The target is a PASTA domain-containing protein from Nocardioides.

Target sequence: GTLFRGDEVRLVVSKGPELVTVPAGLVRSGVADATERLEALGFKVTTERSELYLGLGFVASVSPGEGEQVRKGSTITLYLV

Starting nanobody, numbered sequentially along the chain: QVQLQESGGGLVQPGGSLRLSCAASGTSINSFLWGWYRQAPGKERELVASIAFNGKTKYAESVEGRFTISRDNVKNTLYLQMNSLKPEDTAMYYCRDYSSNSWGQGTQVTVSS

A model of the two together, with the target as the first chain:
């Protein structure tokens, strides 16, 4: 075992998972604009039709929700209306 | 602060009518997307009707032709006109503002002989 870290196994003092806040303003925006904003922050984006789907191409809700802190690189689902 | 206040529920016989109201403050009834939901005991909350900013509406199959969603911009109030009520319409009814992700406290509708 390693008494002192770091050599090649240099003890990596692991930070906890880097957290990023899901931005505001996604609800009511167009799906393309919302996707671009989320991808610029490093999120992965999927879309699903909400139960209210009307083919309008706007974001009705987001999961995880706006304002939530999530791990960097998490997938954000946009539910469309 | 957004507040939504439902009213208009009550006890009604099958075949009767009720009009539910959802008075809104801190948000606009003309905003993005509004909906009525209902929840019967032991069941999941379900969408009943919705109205989008452009006036398009959507109804659950079980209520189509009987219920009408509408709004009054002057009173900042969402409505649900419920006609030809059936016992299976018995539930707590809630309004929802999608812009603020807000829900009302609910109003009880009971359809019983």
């Amino acid at each position: 075992g390693t008494l002192f870290r770091g050599d090649e196994v240099r003890l990596v003092v692991s930070k906890g998972p880097e957290l990023v806040t899901v931005p505001a303003g996604l609800v009511r925006s167009g799906v393309a604009d919302a996707t671009e904003r989320l991808e610029a922050l490093g999120f992965k984006v999927t879309t699903e039709r909400s139960e209210l789907y009307l083919g309008l191409g706007f974001v009705a809700s987001v999961s995880p929700g706006e304002g939530e802190q999530v791990r960097k690189g998490s997938t954000i689902t946009l539910y469309l209306v | 602060q957004v507040q939504l206040q439902e009213s208009g529920g009550g006890l009604v016989q099958p075949g009767g009518s009720l009009r539910l109201s959802c008075a809104a403050s801190g948000t606009s009834i003309n905003s993005f997307l509004w909906g009525w939901y209902r929840q019967a005991p032991g069941k999941e909350r379900e969408l009943v009707a919705s109205i989008a900013f452009n006036g398009k509406t959507k109804y659950a199959e079980s209520v189509e032709g009987r219920f009408t969603i509408s709004r009054d911009n002057v009173k900042n109030t969402l409505y649900l006109q419920m006609n030809s009520l059936k016992p299976e319409d018995t539930a707590m009814y809630y309004c929802r503002d999608y812009s603020s992700n807000s829900w009302g406290q609910g109003t009880q509708v009971t359809v019983s002989s």

Every structure and every verdict on binding here is computed, not measured.

Problem 1. What does Leu33→Phe, in the binder's CDR1, do to predicted affinity?

Solution. It falls. Leu33 rests against the target's Leu52 and Val81, whereas the mutant cannot be placed reliably. An aromatic ring may be too bulky for a spot that suits leucine. The starting design remains the baseline, the best design so far.

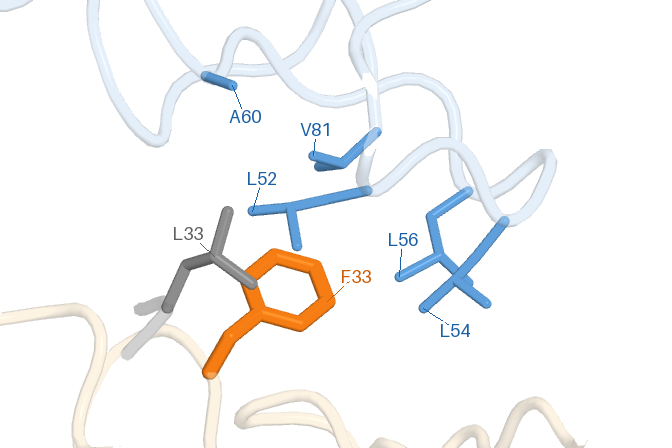
Leu33→Phe near target Leu52, Leu54, Leu56, Ala60 and Val81, with the old side chain gray, the new one orange and target residues blue. Here and below, any dashes link polar atoms that lie close in one sampled model; the text follows the consensus of the predictions, so the two can differ.

Problem 2. How does Tyr98→Pro in CDR3 fare?

Solution. It ranks lower and is dropped. Tyr98 lies against the target's Leu52 and Ala60, and with proline the binding geometry becomes uncertain. Proline removes the ring's broad surface and constrains the backbone, and either could matter.

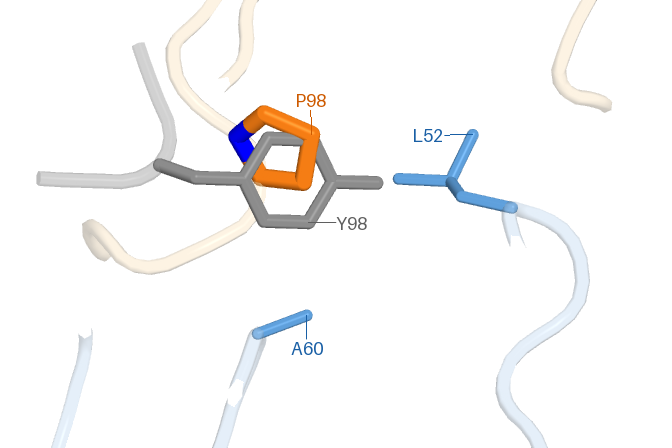
Tyr98→Pro, laid onto the baseline's pose, with target Leu52 and Ala60.

Problem 3. What about Tyr98→Leu at the same position?

Solution. This also comes out behind in the prediction and is discarded. No dependable pose emerges. Leucine is hydrophobic and lacks proline's backbone constraint, so the two rounds suggest that the target's Leu52 and Ala60 prefer a large aromatic partner.

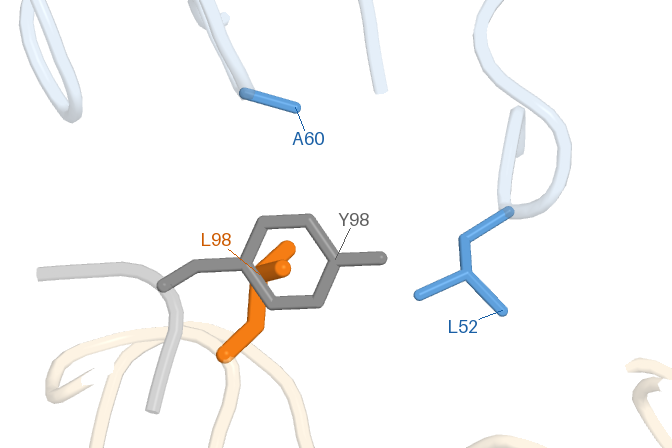
Tyr98→Leu with target Leu52 and Ala60.

Problem 4. How does Leu33→Phe/Phe53→Met/Asn54→Trp/Lys58→Tyr, spanning CDR1 and CDR2, compare with the baseline?

Solution. The calculation disfavors it, and the baseline stands. Beyond changing Leu33 again, it replaces Phe53, which meets target Phe58, and Asn54, which grazes target Leu56. It also removes Lys58, which touches target Leu52 and hydrogen-bonds to the backbone of target Glu51 and Tyr53. The new contacts are uncertain. Leu33→Phe already ranks lower alone, but the share of the other mutations is unknown.

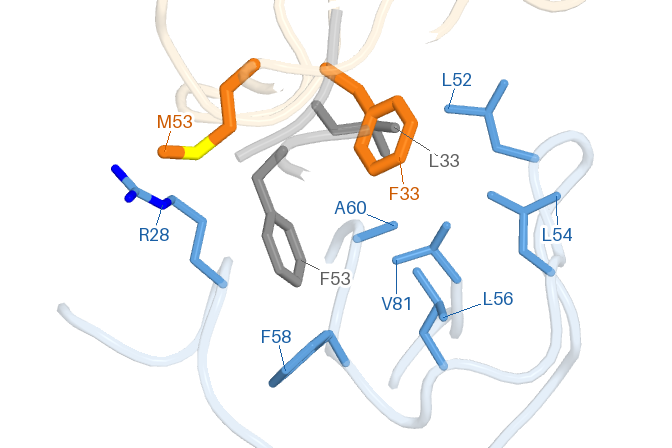
Leu33→Phe/Phe53→Met with target residues including Leu52, Leu56, Phe58 and Val81.

Problem 5. What follows from Trp34→Phe in CDR1?

Solution. Predicted affinity rises, and Phe34 joins the baseline. Neither the large ring nor the smaller one keeps a steady hold on the target, so the contacts do not explain the gain.

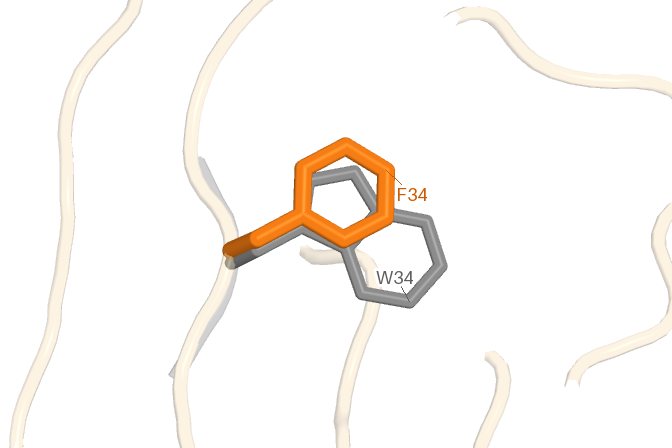
Trp34→Phe, with no target residue close enough to draw.

Problem 6. Where does Phe53→Leu in CDR2 rank?

Solution. It ranks lower, so Phe53 stays. In the current baseline its ring sits against the target's Leu56 and Phe58, while the mutant has no trustworthy placement. Leucine keeps the hydrophobic character but probably cannot replace the contact between two aromatic rings.

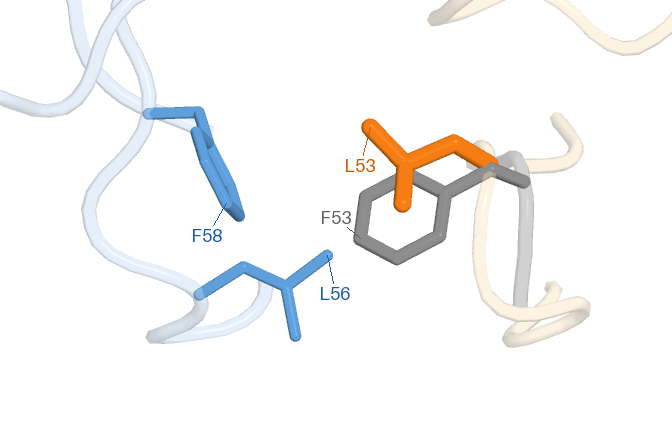
Phe53→Leu with target Leu56 and Phe58.

Problem 7. How does the prediction respond to Tyr98→Trp in CDR3?

Solution. The mutant comes out ahead and becomes the baseline. Trp98 covers the target's Leu52 and Ala60, as tyrosine does. Elsewhere, binder Leu33 gains packing against target Ala60, and binder Tyr37 against target Glu51. The larger ring may seat the interface more snugly, which fits the losses with proline and leucine.

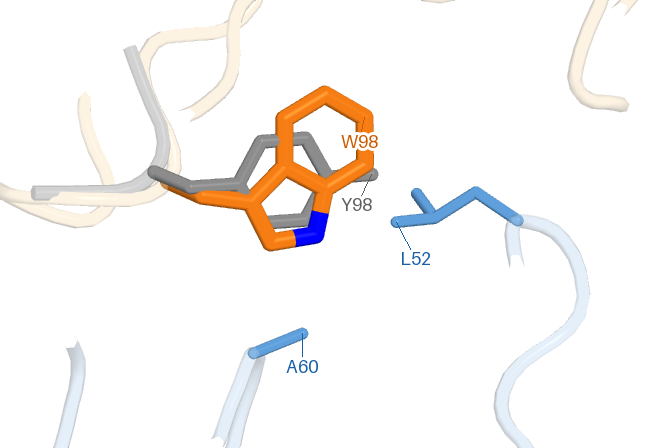
Tyr98→Trp with target Leu52 and Ala60.

Problem 8. What is the effect of Thr57→Lys in CDR2?

Solution. Predicted affinity is about unchanged, and the mutation is not adopted in this round. Both residues only brush the target's Leu54, so the added length and charge seem to find little to engage. Binder Tyr37 loses its packing against target Glu51 at no evident cost.

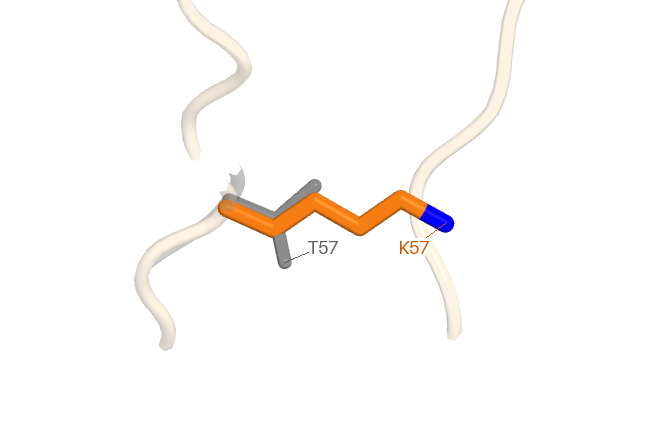
Thr57→Lys, with no target residue near enough to show.

Problem 9. How does Ser50→Gln in CDR2 fare?

Solution. It is favored by the calculation and carried forward. Serine hardly reaches the target's Leu52, whereas glutamine packs against it and hydrogen-bonds to its backbone. Binder Leu33 loses contact with target Leu52 and Ala60, and binder Tyr37 loses its hydrogen bond to target Glu51. The longer side chain's grip on this target loop apparently outweighs those losses.

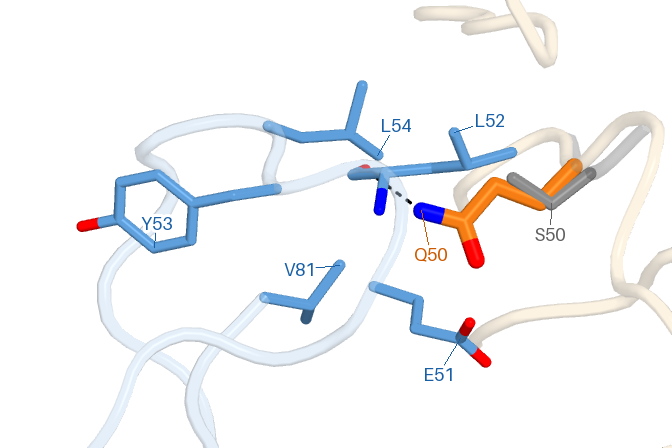
Ser50→Gln with target Glu51, Leu52, Tyr53, Leu54 and Val81.

Problem 10. What happens with Ser28→Ile/Thr57→Lys/Tyr59→Arg/Ser99→Leu, spread over all three CDRs?

Solution. The set is expected to enhance affinity, and all four mutations enter the baseline. Before and after, binder position 28 has no lasting target contact, while 57 and 59 just skim the target's Leu54 and Leu52, respectively. Leu99, like serine, lies against target Arg28 and may cover more of its aliphatic stem. No single mutation can take the credit, though Thr57→Lys alone is about neutral in round 8.

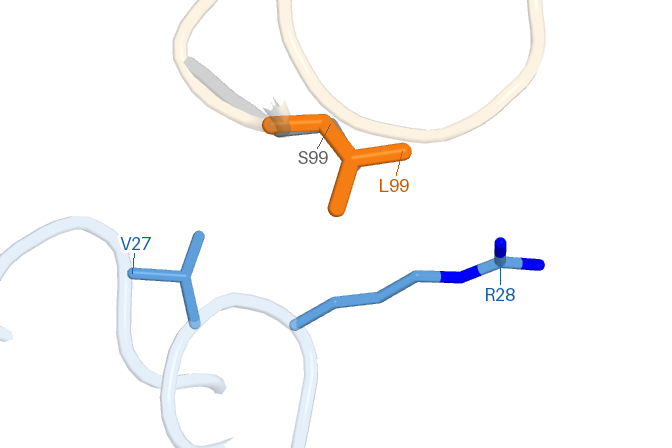
Ser99→Leu with target Val27 and Arg28.

Problem 11. Where does Phe32→Trp/Lys56→Asp/Lys58→Arg/Leu99→Met, again across all three CDRs, rank?

Solution. It ranks far lower and is set aside. In the baseline, Phe32 nestles among the target's Val27, Arg28, Phe58, Val59, Ala60 and Val81. Lys56 hydrogen-bonds to the backbone of target Leu54, Lys58 touches target Leu52, and Leu99 meets target Arg28. The mutant yields no reliable complex. Tryptophan may overfill its site and aspartate may forfeit the hydrogen bond, but the effects cannot be separated.

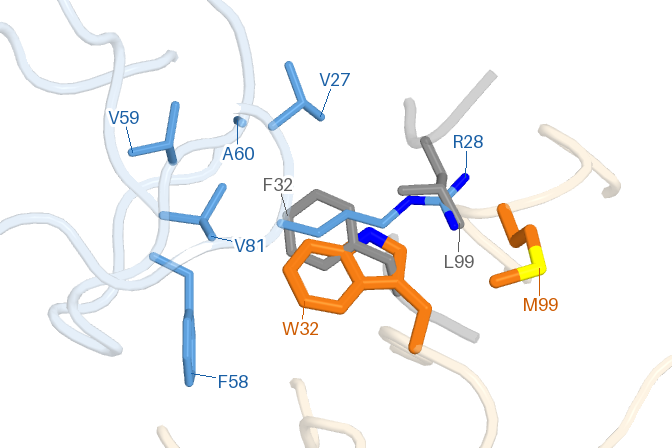
Phe32→Trp/Leu99→Met with target Val27, Arg28, Phe58, Val59, Ala60 and Val81.

Problem 12. What does Lys56→Arg in CDR2 do?

Solution. It comes out about level in the prediction, so Lys56 stays. Arginine preserves both the packing and the backbone hydrogen bond at target Leu54, and adds contact with target Leu56 to no clear benefit. Either long, positive hydrogen-bond donor seems to serve.

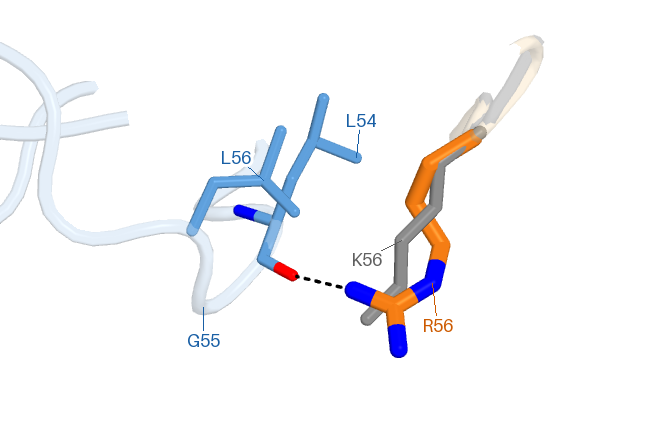
Lys56→Arg with target Leu54, Gly55 and Leu56.

Problem 13. How does Lys58→Asn in CDR2 compare with the baseline?

Solution. Predicted affinity falls sharply, and Lys58 is retained. Lysine leans on the target's Leu52. Asparagine keeps that contact, bonds to the same residue's backbone and also touches target Leu54. However, binder Gln50 shifts its packing from target Leu52 to Leu54 and loses the hydrogen bond it now makes to the backbone of target Glu51. Disturbing this neighbor may cost more than the new contacts repay.

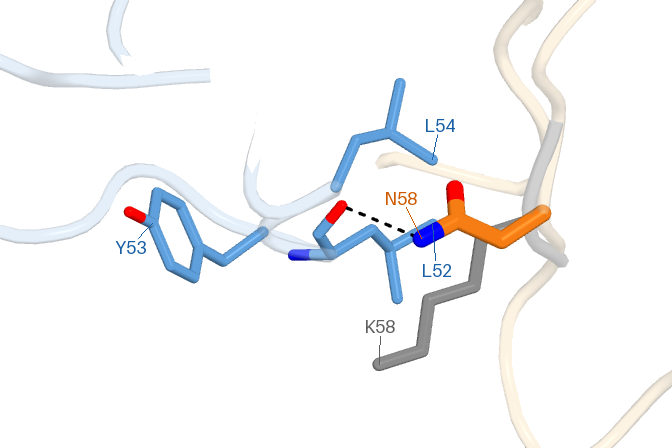
Lys58→Asn with target Leu52, Tyr53 and Leu54.

Problem 14. What follows from Phe32→His in CDR1?

Solution. The calculation strongly disfavors it, leaving the baseline intact. Phe32 occupies a largely nonpolar site between the target's Val27 and Arg28, in a loop, and its strand residues Phe58, Val59, Ala60 and Val81. With histidine, the pose is unresolved. A smaller, more polar ring is probably a poor match for these surroundings.

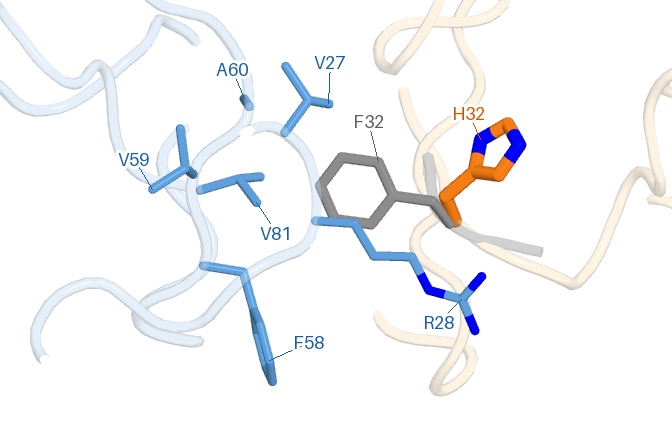
Phe32→His, laid onto the baseline's pose, with target Val27, Arg28, Phe58, Val59, Ala60 and Val81.

Problem 15. What is the effect of Ala52→Asn in CDR2?

Solution. It is expected to reduce affinity greatly and is not kept. Binder Ala52 makes only glancing contact with the target's Leu54 and Leu56, yet the mutant finds no convincing position. There may be little room for a larger, polar group beside those leucines.

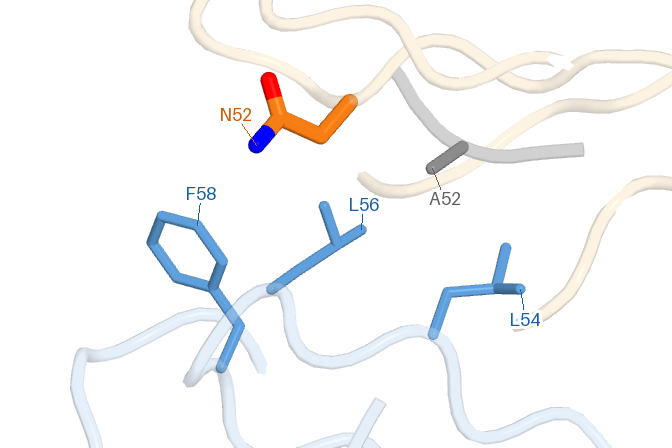
Ala52→Asn with target Leu54, Leu56 and Phe58.

Problem 16. How does the prediction respond to Gln50→Glu in CDR2?

Solution. The mutant comes out far behind, so Gln50 remains. Glutamine rests on target Leu52 and hydrogen-bonds to the backbone of target Glu51 and Leu52, while glutamate's contacts cannot be established. Though similar in shape, glutamate lacks the amide's hydrogen-bond donor, and its charge may repel target Glu51.

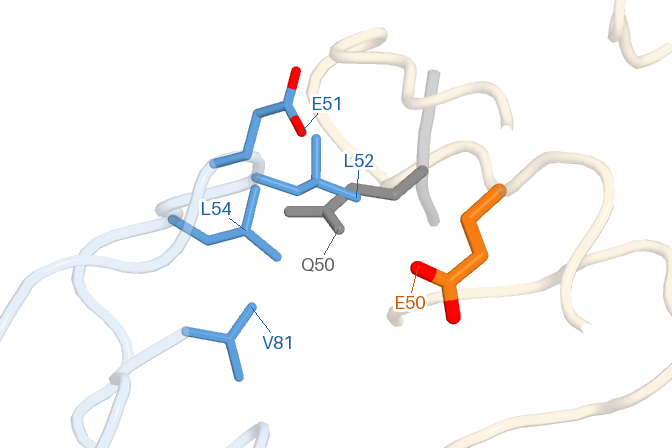
Gln50→Glu with target Glu51, Leu52, Leu54 and Val81.

The best design overall is the baseline from round 10, carrying Ser28→Ile/Trp34→Phe/Ser50→Gln/Thr57→Lys/Tyr59→Arg/Tyr98→Trp/Ser99→Leu. It ranks far higher than the start, and its interface is predicted with confidence.

Final sequence: QVQLQESGGGLVQPGGSLRLSCAASGTIINSFLFGWYRQAPGKERELVAQIAFNGKKKRAESVEGRFTISRDNVKNTLYLQMNSLKPEDTAMYYCRDWLSNSWGQGTQVTVSS

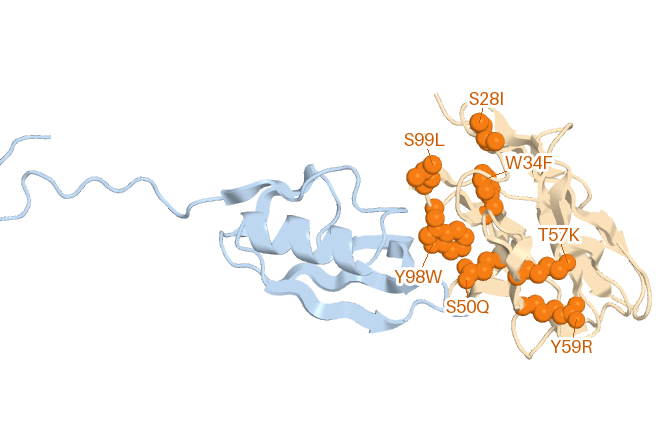
The final complex, with the target pale blue, the binder pale orange and side chains that differ from the start as orange spheres.

Against this target's strands, the predictions favor hydrophobic side chains of particular shapes: binder Phe32 in the site around target Phe58, Ala60 and Val81, Phe53 against target Phe58, Trp98 over target Ala60, and Leu33 beside target Val81. Binder Leu99 and the backbone of Ser31 engage target Arg28, and Phe34 is preferred to tryptophan despite making no steady contact.

Along the target loop from Glu51 to Leu54, they favor long hydrogen-bond donors that reach the backbone: glutamine at binder position 50 and lysine or arginine at 56. Binder Lys58 and framework Leu47 add packing against target Leu52.

In the binder, the calculations argue against histidine at 32, phenylalanine at 33, giving up the aromatic ring at 53 or 98, glutamate at 50, and asparagine at 52 or 58.